User: The target is the protein with UniProt accession D3E3M2.

Target sequence: MVELRVNAGNVKNPNVHKIGIIALGSHLENHGPALPIDTDAKIASHIAFQASLESGAKFLGVIYPAHELKEINHGIHVSLEDLTDEIVKVLKSAKKFLRISSVIIVNGHGGNLPIVTTLYDIEERTGLLITLNSKIIESEGPHGGSGELSMAKALGIIDESQVENQTNLEEYGEVGLYMFGEARRNDPNIEEGALDVEENGVYVDDVYGQELLKLAINSVLLDVEKQLDSHYGY

Starting minibinder: SDEELAEKIEELLERAKELVRRAIELDREGRYEEAFRLYLEAIELLLRALRKLWRALEEEPDPERREELRKEIEELRREIEEYLKRAEELREILWEERAEK

Backbone model:
């Protein structure tokens, strides 16, 4: 078996190469006609990859399966248990071969937030320190709305010819989660987002998108700093 | 309502202003990681305020009020860019300090 030089090319900090950064989907969700179905994965992957470049932490790729509430059916999802098991499987492999000791998971999808309830299980089963970073979810606003459109423009993944149709909520009711009445009744934040896209439309500005991405990237870099301080004794 | 939106914007801006003031103090004391964290928290609040200001602009029919909102948005964007730039400078300082060990 080949012996990997896991520390090769480290130009930043000897302990940062023991940190992995991995993006978490989704890649199978409708986001209106202006955004691809893998918008979440592309945004989270960009954030995770850029943070790995700037810190020297290892980029571990993307976990594509995603969780969502039963009443939100805009894509193809898995149970929380199945998602948790997939995360554990991927991270055990990464720990074994890359000799990492901690991971930052960059979450690109609001439906994945319940992973916070299984983080301890993931840590116990992998032996890794895990940080879940959902900053971009907290900052971007409604599903398929202005934040995602603006970030997509900054990343070059927007179909601008379809932006005028993005708020045709009769046809593209997944935007703002507008069509999901039960979800809206159950969660006032979902209701607020649906009303926002209906009443105020969407806004596309690549400078705003760049600012959201920079906020999220720096949030991940702060998590790198915290792991270096608390876990590696710096 | 218009009053509720304006109140939410003012609350976000006031909270961000306090975070920035504290971040600047920490920055001057050489407590760079804490300053970096507070700058990022302030930026998040400012981006939320920016989105709400865009909403206020879309709802405003009076051309003179619309121009005032556009200027406020432009000013806020300049502030966000300034604080992002300082946060990135602090991160470089923190990485440089680690490299010296």

All complexes here are computed models, and the binding outcomes are predicted from them rather than measured.

What does the first trial, W54S/E58R in the binder, do?

Advisor: Predicted affinity falls against the starting design, which remains the baseline. Binder S54, on helix 2, still touches target Y203, though with a much smaller side chain. E58 only grazes target N200, whereas R58 hydrogen-bonds to its backbone and rests against Y203. The effects of the two substitutions cannot be separated here.

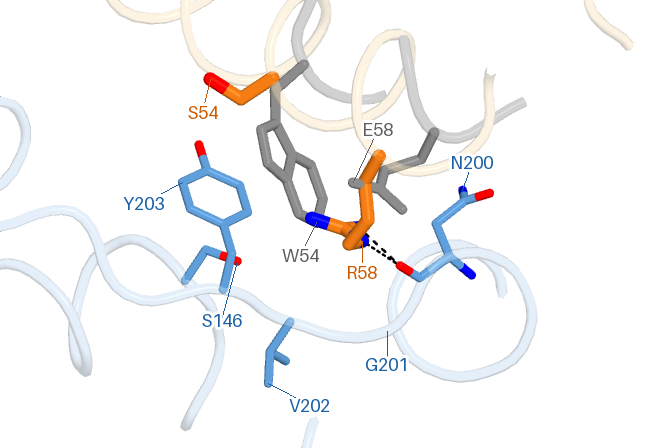
W54S/E58R beside target N200 and Y203, with old side chains gray, new ones orange and target residues blue. Throughout, dashed lines are the polar contacts of just the one model drawn; some don't hold up in repeat predictions, and the text doesn't count them.

User: What about E58R alone?

Advisor: Predicted affinity is essentially unchanged. Arginine again reaches the backbone of target N200, without evident benefit. This suggests that the previous loss involves W54S, at least in that pairing.

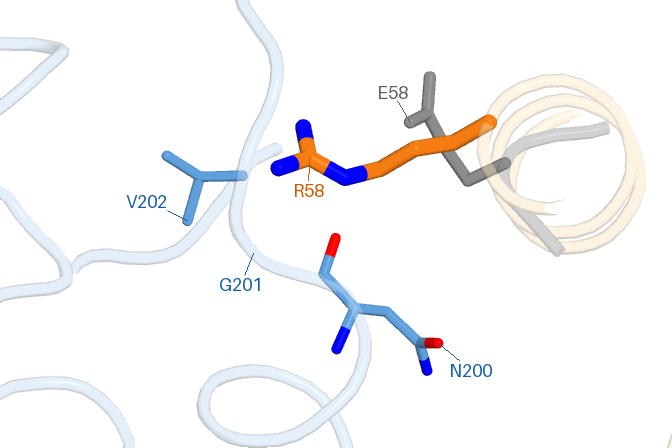
E58R with target N200, G201 and V202.

User: And R55Q/E58R?

Advisor: With this pair, predicted affinity falls. Binder Q55, on helix 2, stays against target N200 but lacks arginine's salt bridge to D196, while R58 makes its backbone bond. Since E58R alone is neutral, the missing link to target D196 is a plausible cause.

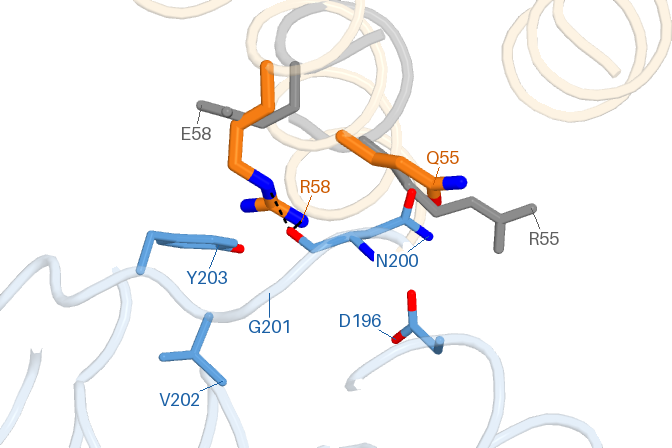
R55Q/E58R near target D196, N200 and Y203.

User: How does W54Y/E59K fare?

Advisor: Predicted affinity falls sharply. Binder Y54 keeps the contact with target Y203 and adds a hydrogen bond to D205. K59 hydrogen-bonds to target N200, which E59 hardly reaches. These apparent gains do not explain the loss.

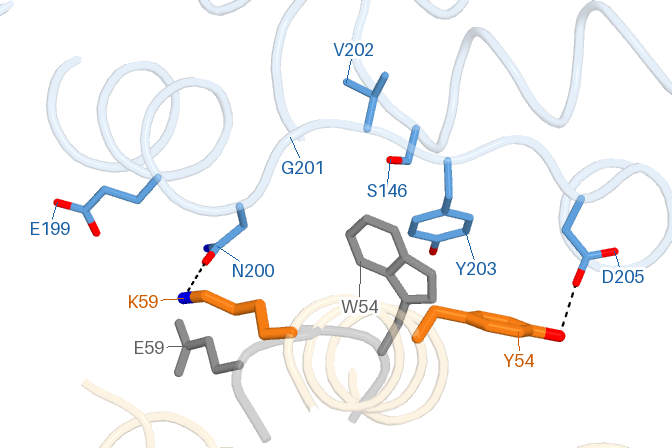
W54Y/E59K with target N200, Y203 and D205.

User: What happens with R37E/E59K?

Advisor: Predicted affinity rises sharply, and this design becomes the baseline. Binder position 37, on helix 2, lies against target L222 with either residue, but glutamate adds a salt bridge to target K226. K59 again bonds to target N200. Replacing a positive charge with a negative one beside a lysine plausibly helps, although neither substitution is tested alone.

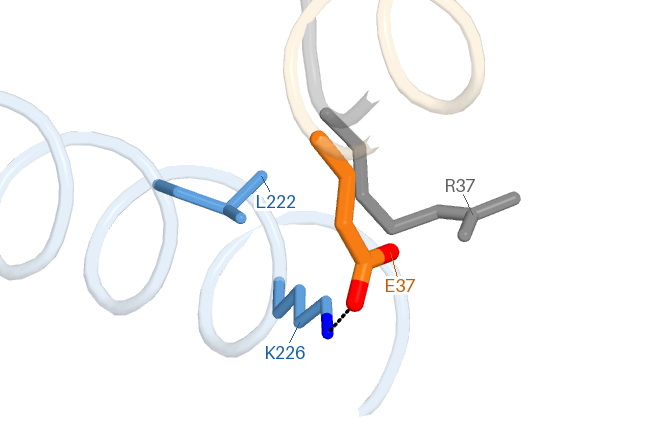
R37E beside target L222 and K226.

User: From that baseline, what does W54S/I73V do?

Advisor: It leaves predicted affinity about level and is not kept. Serine, like tryptophan, touches target Y203, and binder position 73 on helix 3 has no lasting target contact before or after. The large ring at 54 seems dispensable in this setting.

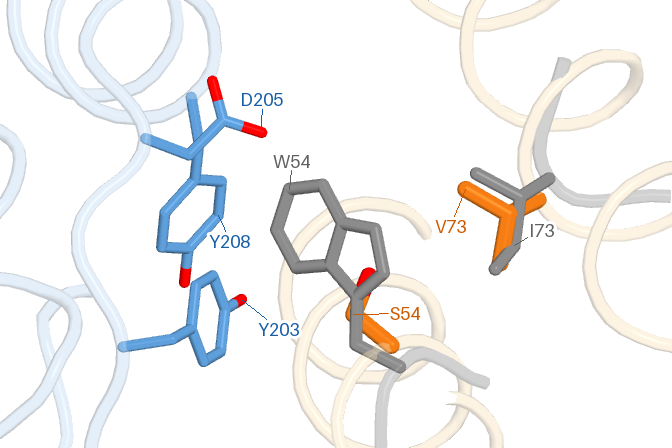
W54S/I73V with target Y203, D205 and Y208.

User: And F36T/R77K?

Advisor: Predicted affinity rises, so both substitutions join the baseline. On helix 2, binder T36 retains phenylalanine's contact with target L222 but gives up N218. On helix 3, K77 preserves arginine's salt bridge to target D205 and its contact with V207. Elsewhere, binder I43 now meets target L215, and binder E81 pairs with target K214 while approaching the like-charged E211. The helices may settle differently, but neither substitution can take sole credit.

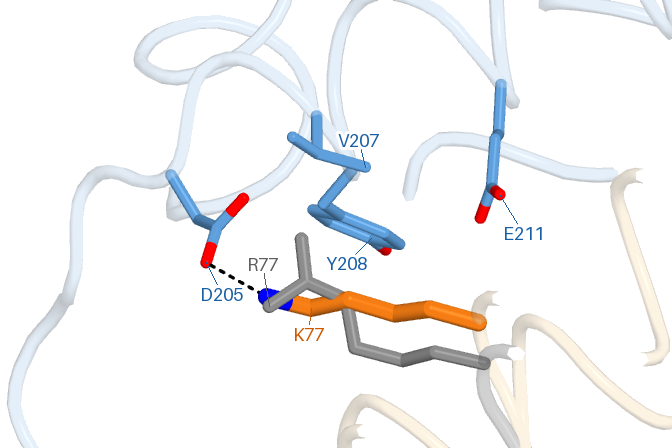
R77K among target D205, V207, Y208 and E211.

User: What does T36H give?

Advisor: A fall in predicted affinity, so threonine stays. Histidine still touches target L222, but binder R91 loses its hydrogen bond to target N218, binder R98 loses its salt bridge to target E225, and binder W95 shifts its contacts. The polar ring may suit this leucine surface poorly and disturb nearby pairings.

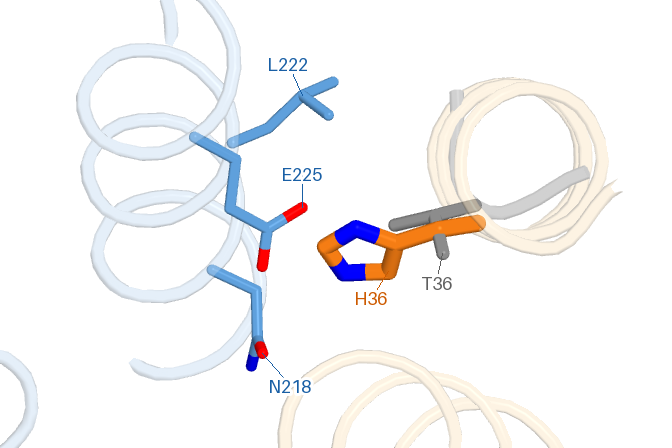
T36H beside target N218, L222 and E225.

User: How about T36F/E58R/E81A?

Advisor: Predicted affinity barely moves, and the baseline stands. Binder F36 regains target N218, and R58 replaces a glancing contact with hydrogen bonds to the target backbone at N200 and V202. On helix 3, A81 gives up both the attraction to target K214 and the repulsion from E211. Gains and losses may cancel.

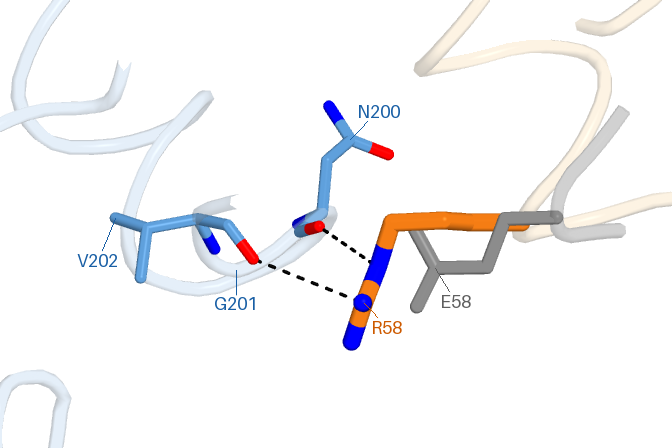
E58R near target N200, G201 and V202.

User: What is the effect of L57A?

Advisor: There is no appreciable change in predicted affinity. Neither leucine nor alanine at this helix 2 position consistently touches the target, which fits the result. Leucine stays.

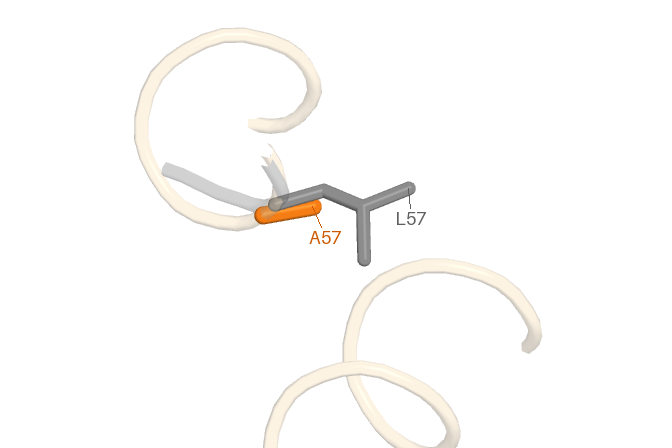
L57A, with no target residue close enough to draw.

User: And T36F/R55Q?

Advisor: Predicted affinity rises slightly, making this the baseline. Binder F36 touches target N218 again as well as L222. Q55 stays against target N200 and trades the D196 salt bridge for a hydrogen bond. That bond is absent with R55Q/E58R, which may be why glutamine is tolerated here, though the small gain cannot be assigned to either substitution.

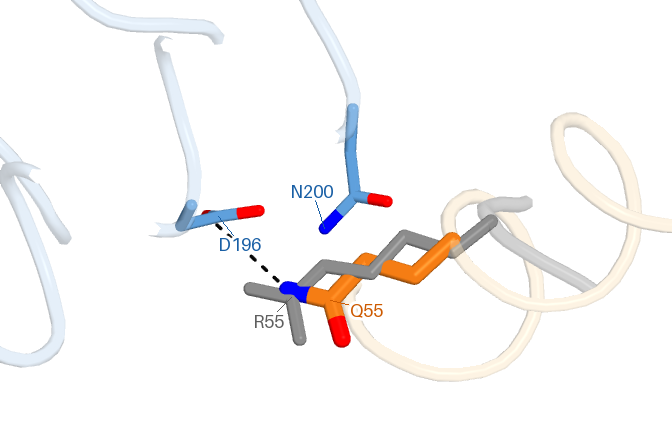
R55Q with target D196 and N200.

User: What comes of E58R/L84M/E92A?

Advisor: Predicted affinity holds steady, and none is carried forward. Binder position 58, already against target N200, gains bonds to the backbone of N200 and V202. On helix 3, M84 adds target L215 to leucine's contacts with E211 and K214, while binder position 92 remains out of steady contact. Binder L40 and L47 lose target L222 and L215 respectively, perhaps offsetting the additions.

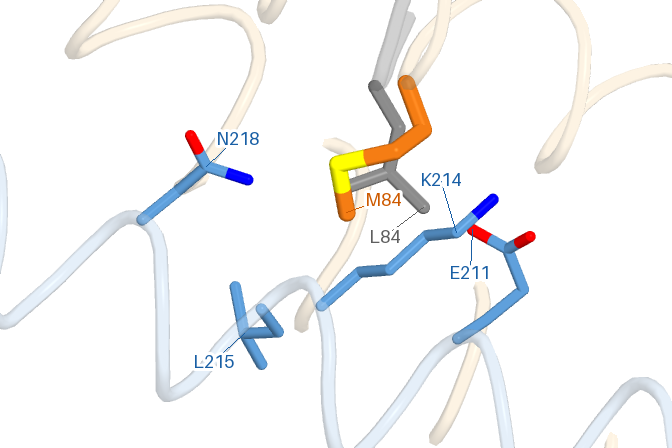
L84M among target E211, K214, L215 and N218.

User: What about W54S/L84M?

Advisor: Predicted affinity is much the same, so the baseline stays. Binder W54 spans target Y203, D205 and Y208, whereas serine keeps only Y203. M84 exchanges target E211 for L215. Binder R51 picks up target Y203, Y208 and a salt bridge to D196, possibly compensating for the missing ring.

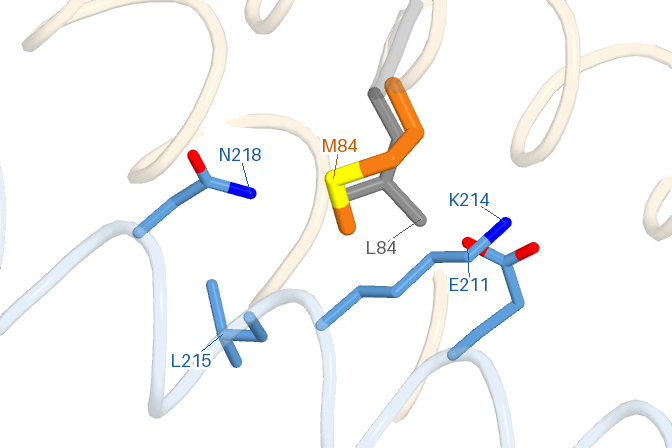
L84M beside target E211, K214, L215 and N218.

User: How does K77Y do?

Advisor: It makes little difference to predicted affinity, and lysine is retained. Tyrosine replaces the salt bridge to target D205 with a hydrogen bond, keeps V207, leans on Y208 and E211, and bonds to the Y208 backbone. Broader contact may make up for the lost charge pair.

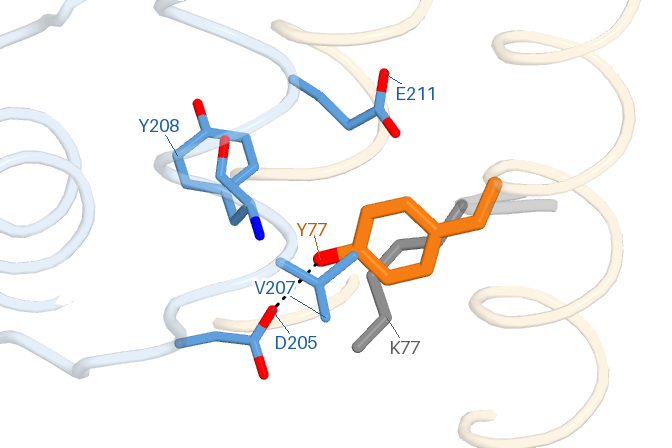
K77Y with target D205, V207, Y208 and E211.

User: And I73V/L84M?

Advisor: Predicted affinity stays near the baseline, and neither is kept. Binder position 73 still has no stable target partner. M84 again moves from target E211 to L215 as binder L47 loses that same leucine, so methionine appears to redistribute packing without improving it.

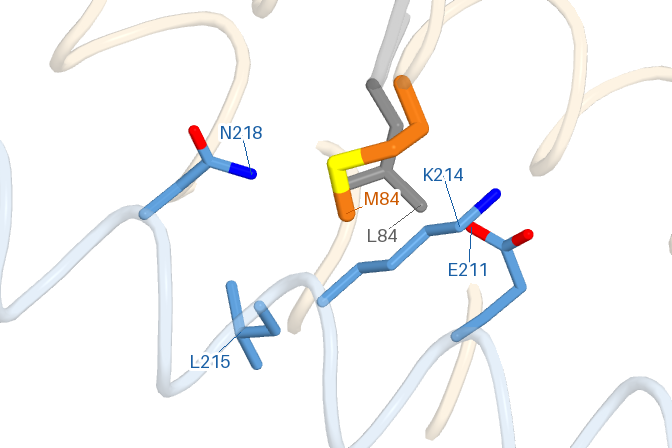
L84M near target E211, K214, L215 and N218.

User: Which design is best overall, and what does this target want?

Advisor: The best carries R37E/R55Q/E59K/R77K, with F36 restored. Its predicted affinity is far above that of the starting design, and its interface is modelled with confidence.

Final sequence: SDEELAEKIEELLERAKELVRRAIELDREGRYEEAFELYLEAIELLLRALRKLWQALEKEPDPERREELRKEIEELKREIEEYLKRAEELREILWEERAEK

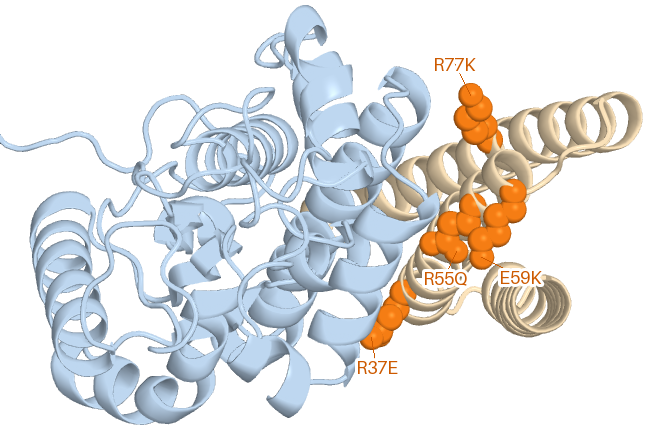
The final complex, with the target pale blue, the binder pale orange and side chains that differ from the start as orange spheres.

The predictions favor a hydrophobic stripe on binder helix 2, where F36, L40, I43, L47 and L50 cover target Y208, L212, L215 and L222. On helix 3, I80 and L84 pack alongside, against target E211. Of these binder positions, only 36 and 84 are varied, so the roles of the others rest on modelled contacts.

Around that stripe, the predictions favor complementary charges. The largest gain comes with binder E37 facing target K226, together with binder K59. Binder E44, K52 and E81 pair with target K135, E192 and K214 respectively, binder R91 with target E54, and binder R98 with target E225 and D229. Binder position 55 appears to need a polar side chain that reaches target D196, while position 77 can engage target D205 with lysine or tyrosine about equally well.

The predictions argue against histidine at binder position 36, the W54Y/E59K pairing and probably a positive charge facing target K226. Tryptophan is the safer choice at binder position 54, although serine is tolerated in some settings. Extra contacts alone, such as the backbone hydrogen bonds from E58R, are no assurance of higher predicted affinity.